Interviewer: The target is the phage XkdN-like tail assembly chaperone (TAC) of Paenibacillus aquistagni: MNRDPRLTLADLVAKKLQKQEKKRKTKDYFVPSLEGNVLIEQPEEAIVLKSMDMMGDGNLTSIVAAYDYLIYNSIAVFRDPELHKEYEIIDPIDIVSALLELNERFQIGEAITKMSGIEDLGNDVKN

The starting binder is a 118-residue nanobody: QVQLVESGGGLVRPGGSLRLSCAASGSGFYIPSMGWYRQAPGKQRELVARIIVSWMKEYADSVKGRFTISRDNAKNAVYLQMNSLKPEDTAVYYCNAIIVSKEVDEYWGQGTQVTVSS

Here is the predicted structure of the unmutated complex.
């Protein structure tokens, strides 16, 4: 359907209520190594943008670090201090590698980027 | 165990086009990087194009604007559309993949010849 009319101030003010009521996406994700589901919550835009900055050089080490960051900020139970205490975690981000196998970190990270609409942005990695 | 199967090479005139295909056999892994390298006689193997984590694309400067890499994750396949081919593109093209299960392993195809000649 083609939309012609220019948006008015009233139209944009009305959108505020829609945006305030919009809930972030969630997804149950089965983790084979943990034999159970985790709840993935769509991360805030700032989190997504930082992860893109982290992986911008295209190195696998940087990409997995960016995916760990996304996972940590998208799975609330991974941020629980009691879990960190039980796993003897000093740097909170290390809970991700303590709980997940390497291939799962890539797979879950990619699932989170899909939830965030990044999949088809076509970012070029510079040499 | 993983095998990379390449196809699509051949002989073409300057200005012509070719499309290379490569698929990874097997299951139980993730492929964070898949792409193409090439080696001309007497030269070192060089990156042509690769896709990193399904969306980050990297091209050699010499092929930007002429080559397009794409990926089909359901088939574990990568494709290289090569347009406006030049004699300097003549080389053996190798499929490359970084594959992750519990470990990170690098795999190479056997190579396919691309010849651009009048």
């Amino acid at each position: 359907m083609n939309r012609d009319p220019r948006l008015t101030l009233a139209d944009l003010v009305a959108k505020k209520l829609q945006k305030q009521e919009k809930k972030r996406k969630t997804k149950d994700y089965f983790v084979p190594s943990l034999e159970g589901n985790v709840l993935i919550e769509q991360p805030e835009e700032a989190i997504v943008l930082k992860s893109m900055d982290m992986m911008g050089d295209g190195n696998l080490t940087s990409i997995v670090a960016a995916y760990d960051y996304l996972i940590y900020n998208s799975i609330a139970v991974f941020r629980d201090p009691e879990l960190h205490k039980e796993y003897e975690i000093i740097d909170p981000i290390d809970i991700v590698s303590a709980l997940l196998e390497l291939n799962e970190r890539f797979q879950i990270g990619e699932a989170i980027t899909k939830m965030s609409g990044i999949e088809d942005l076509g970012n070029d990695v510079k040499n | 165990q993983v095998q990379l199967v390449e196809s699509g090479g051949g002989l073409v005139r300057p200005g012509g086009s070719l499309r290379l295909s490569c698929a990874a056999s097997g299951s139980g892994f993730y492929i964070p990087s898949m792409g193409w390298y090439r080696q001309a006689p007497g030269k070192q193997r060089e990156l042509v194009a690769r896709i990193i984590v399904s969306w980050m694309k990297e091209y050699a400067d010499s092929v930007k604007g002429r080559f397009t890499i794409s990926r089909d994750n359901a088939k574990n396949a990568v494709y290289l559309q090569m347009n406006s081919l030049k004699p300097e593109d003549t080389a053996v093209y190798y499929c490359n993949a970084i594959i992750v299960s519990k470990e990170v392993d690098e795999y190479w195809g056997q190579g396919t010849q691309v010849t651009v000649s009048s």

Where do they meet?

Designer: On a mostly helical patch. With each chain numbered sequentially, the binder's CDR1 lies against target L60, F106, Q107 and E110. CDR2 covers target M55, I63, Y67 and I118, and CDR3 meets target L60, L102, N103 and F106. Every structure and binding effect here is computed, not measured.

Interviewer: Call the best design so far the reference. Would the binder bind better or worse after V53L and W55A?

Designer: Far worse, the prediction says. In CDR2, V53 rests against target I63 and Y67, and W55 against target M55 and I118. The mutant has no reliable placement. Losing the large ring or crowding position 53 could each be responsible.

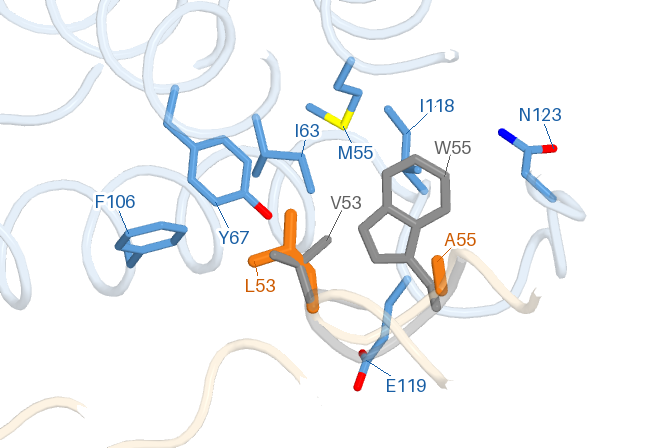
V53L and W55A laid onto the earlier pose near target M55, I63, Y67 and I118, with old side chains gray, new ones orange and target residues blue. Dashes in these pictures mark polar contacts in a single prediction; the text counts only contacts that most of the models share.

Interviewer: What does Y59W do to affinity?

Designer: Nothing discernible is predicted, so the reference stands. This CDR2 position goes from grazing target N127 to resting on it. Binder W55 gains target L121 while binder I98 loses target L60, perhaps an even trade.

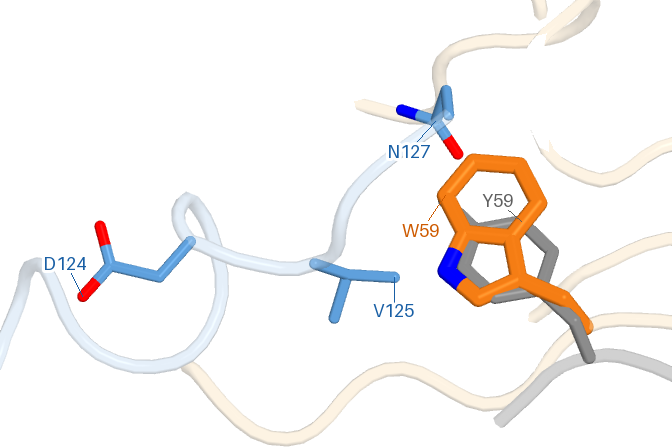
Y59W beside target D124, V125 and N127.

Interviewer: Does the mutant with Y30W and M56L gain or lose affinity?

Designer: It is predicted to lose a great deal. Y30 in CDR1 lies against target F106, Q107 and E110, hydrogen-bonding to that glutamate, while M56 in CDR2 touches target M55 and I63. No dependable pose emerges, and the two mutations' effects cannot be separated.

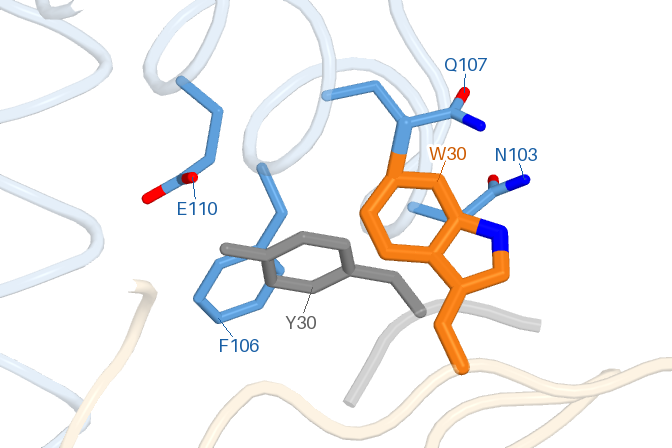
Y30W near target F106, Q107 and E110.

Interviewer: Should Y30W with K57D bind worse than the reference?

Designer: Yes, far worse by prediction, again without a trustworthy pose. K57 in CDR2 only skims target N123, D124 and V125, though an aspartate might repel D124. Since both mutants share Y30W, I suspect tryptophan fits poorly there, but neither isolates it.

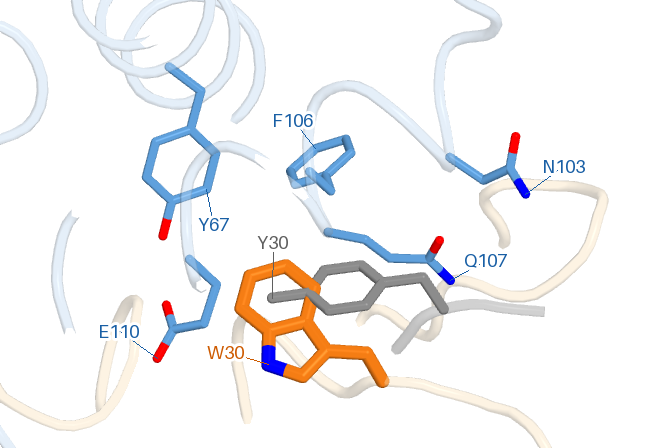
Y30W with target Y67, N103, F106, Q107 and E110.

Interviewer: Up, down or flat: binding after V53D and S101N?

Designer: Sharply down, as modelled, and the mutant's placement is uncertain. S101 in CDR3 hardly reaches target N103, so the likelier cause is V53D. Burying a charge against target I63 and Y67 would be costly.

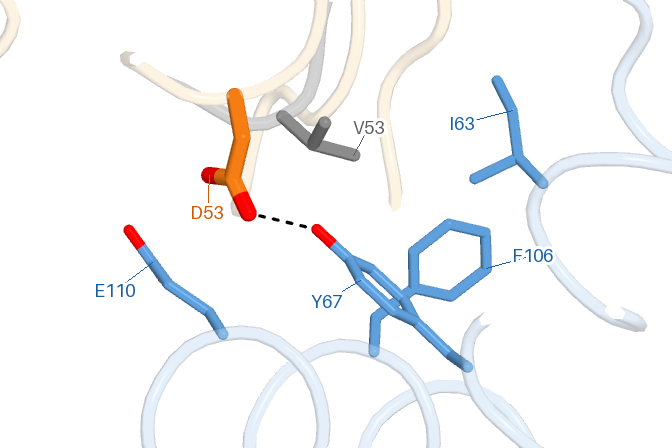
V53D near target I63 and Y67.

Interviewer: Is P32Q with V100G affinity-enhancing, affinity-reducing or neutral?

Designer: Strongly affinity-reducing, in the prediction. P32 in CDR1 contacts target L60 and F106, and V100 in CDR3 contacts target L102, N103 and F106. There is no credible new pose, but making one side chain polar and deleting the other probably strips the cover from F106.

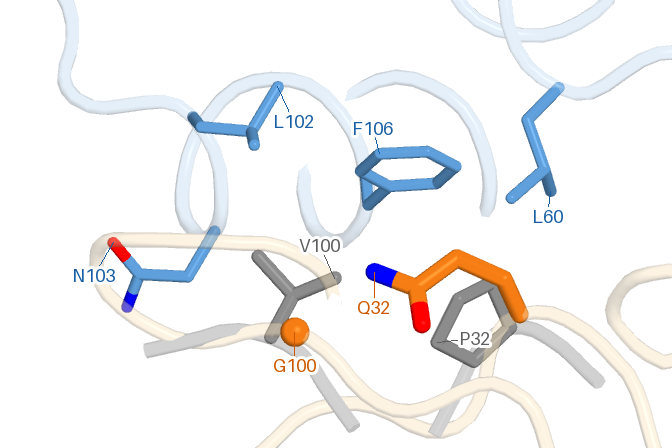
P32Q and V100G near target L60, L102, N103 and F106.

Interviewer: Would Y30L alone bind better or worse?

Designer: Worse, as computed, so the starting design remains the reference. Leucine keeps target Q107 and E110 but loses F106 and the hydrogen bond. The pose shifts, with CDR2 gaining target M52, G56 and L121 while contacts to target L60, I63 and L102 drop away. Tyrosine's ring and hydroxyl both seem useful.

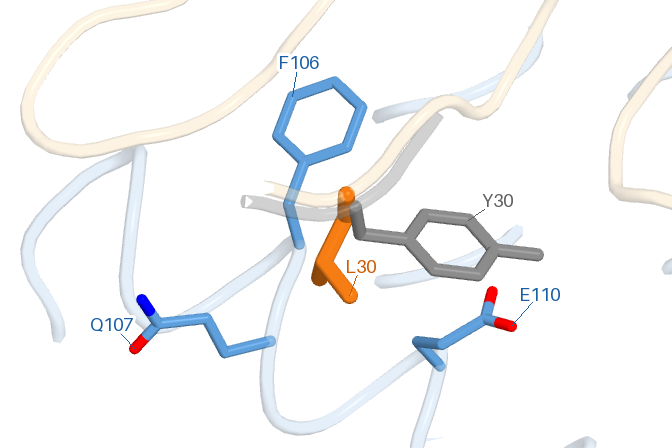
Y30L near target F106, Q107 and E110, with the old binder laid onto the new pose.

Interviewer: How do S54F and K57V affect affinity?

Designer: Predicted affinity increases, and this mutant becomes the reference. S54 in CDR2 offers only a hydrogen bond to target E110. Phenylalanine nestles among target E110, T113, K114, I118, E119 and D120, and its backbone hydrogen-bonds to that of target L121, which binder V57 also touches.

As the pose shifts, binder W55 trades target I118 for M52, and framework N73 bonds to target D120. Filling the space between the target's helix and loop plausibly helps, though either mutation may contribute.

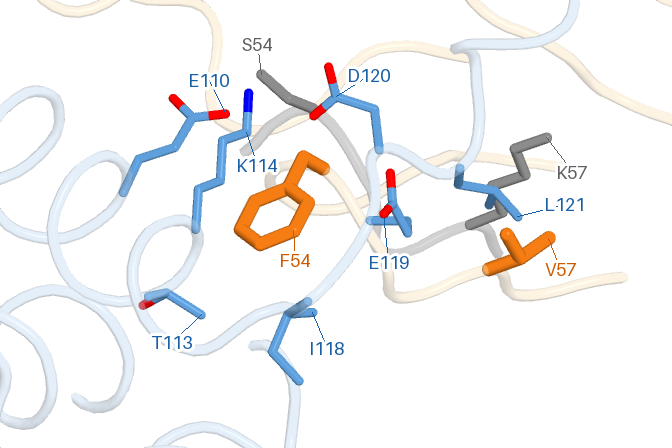
S54F and K57V among target E110, T113, K114, I118, D120 and L121.

Interviewer: Does adding P32F gain or lose affinity?

Designer: It gains predicted affinity and is carried forward. Phenylalanine keeps proline's contacts with target L60 and F106 and also reaches I63. The larger ring probably fills this hydrophobic patch more completely.

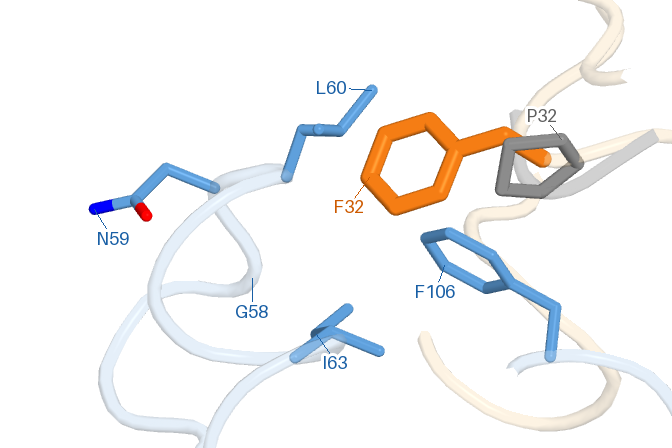
P32F near target L60, I63 and F106.

Interviewer: Should W55L with S101H bind worse than that reference?

Designer: Yes, it is expected to bind worse. Binder W55 touches target M52 and M55, whereas leucine reaches only M55, and neighbouring binder F54 and M56 lose contacts too. Position 101 keeps its backbone hydrogen bond to target N103 with either side chain, so suspicion falls on the leucine.

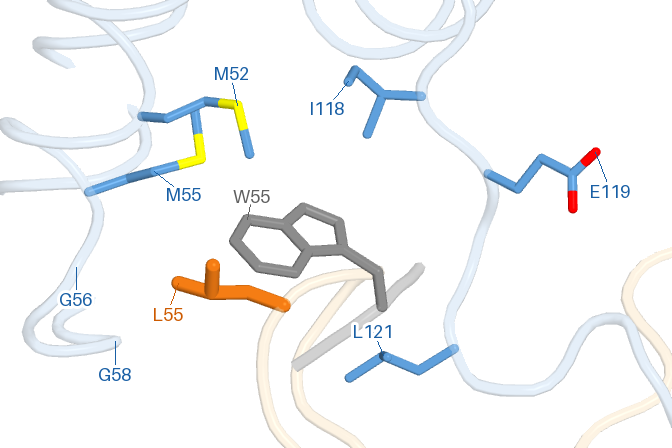
W55L near target M52, M55 and I118.

Interviewer: And W55F: up, down or flat?

Designer: Up, by prediction, and it joins the reference. Phenylalanine holds target M52 and M55 and adds I118. Methionines pack well against aromatic rings, and the smaller ring may sit more comfortably here than tryptophan does.

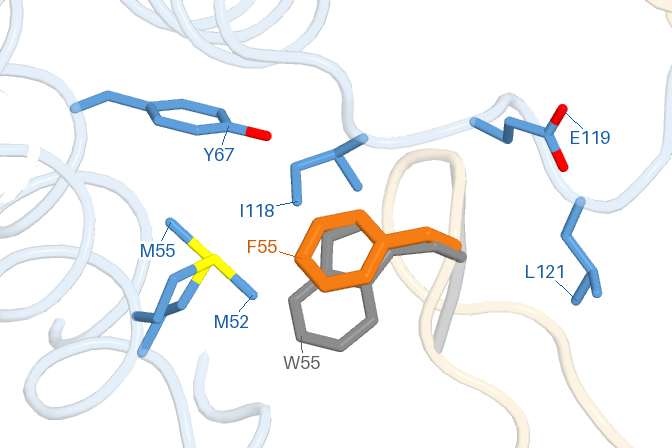
W55F among target M52, M55, Y67 and I118.

Interviewer: How would you classify F54V with K102P?

Designer: As greatly reducing computed affinity. Valine keeps target E110, D120 and the backbone bond to L121, but loses T113, K114, I118 and E119. P102 in CDR3 settles against target L102, yet binder S101 loses its bond to target N103, and binder F55 loses target M52. Both the missing ring and proline's backbone constraint could matter.

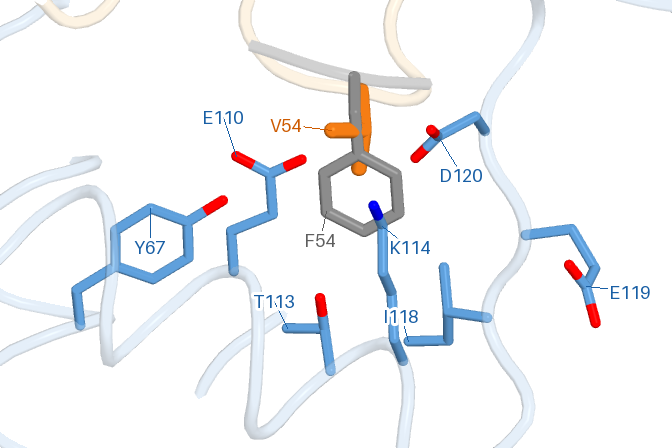
F54V near target E110, T113, K114, I118 and D120.

Interviewer: Better or worse after I52L?

Designer: Far worse, as modelled. This CDR2 residue only brushes target G58 and I63, and leucine just G58, so its own contacts do not explain the drop. However, binder Y30 loses its hydrogen bond to target E110, and binder F54 loses target E110 and K114. Isoleucine may be holding the loop in shape.

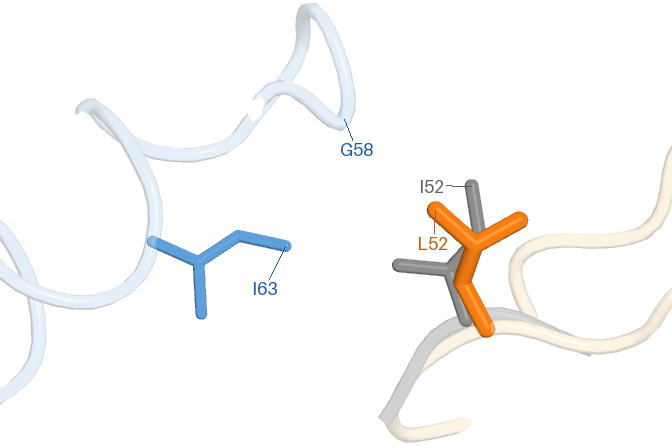
I52L near target G58 and I63.

Interviewer: What is the effect of I51L with F54H?

Designer: Computed affinity increases, and both enter the reference. Histidine still lies against target E110, K114 and I118 and keeps the backbone bond to L121, while adding hydrogen bonds to T113 and D120. Framework R19 also gains a salt bridge to target D124. Position 51 in CDR2 scarcely meets target L121 either way. A polar ring probably suits this partly charged pocket, although I51L could help indirectly.

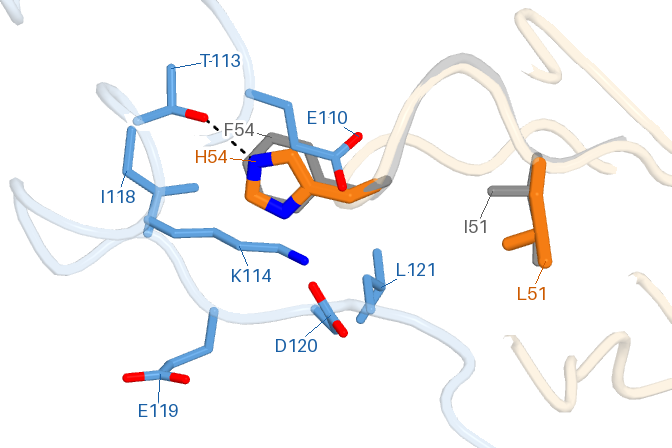
F54H and I51L with target E110, T113, K114, D120 and L121.

Interviewer: Does F32L gain or lose affinity?

Designer: It loses predicted affinity, so F32 stays. Leucine retains target I63 and F106 but misses L60, and binder Y30 slips off target Q107. Being hydrophobic is apparently not enough without the ring's reach.

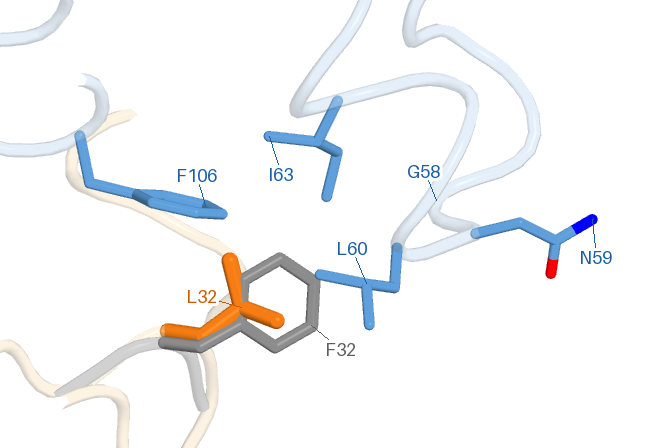
F32L near target L60, I63 and F106.

Interviewer: Which design is best overall?

Designer: The one carrying P32F, I51L, S54H, W55F and K57V. It has a confidently modelled interface and is predicted to bind far better than the start: QVQLVESGGGLVRPGGSLRLSCAASGSGFYIFSMGWYRQAPGKQRELVARLIVHFMVEYADSVKGRFTISRDNAKNAVYLQMNSLKPEDTAVYYCNAIIVSKEVDEYWGQGTQVTVSS

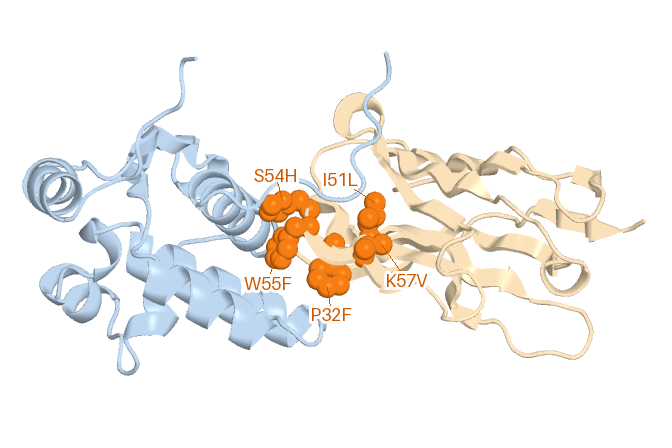
The whole final complex, with the target pale blue, the binder pale orange and side chains that differ from the start as orange spheres.

Interviewer: So what does this target want from a binder?

Designer: The predictions favor phenylalanines on its hydrophobic patches: binder F32 across target L60, I63 and F106, and binder F55 against target M52, M55 and I118. Where the surface turns polar, they favor rings that can hydrogen-bond: binder Y30 to target E110, and binder H54 to target T113 and D120.

Binder valines at 53, 57 and 100 supply compact nonpolar packing. Framework R19, R71 and N73 engage the target's acidic D120 and D124, and backbone bonds reach target N103, L121 and G122.

The predictions also favor keeping binder I52 and avoiding leucine at 30 or 32. Less certainly, because these mutations come in pairs, they argue against tryptophan at 30, glutamine at 32, charge or extra bulk at 53, losing the ring at 54 or 55, and glycine at 100.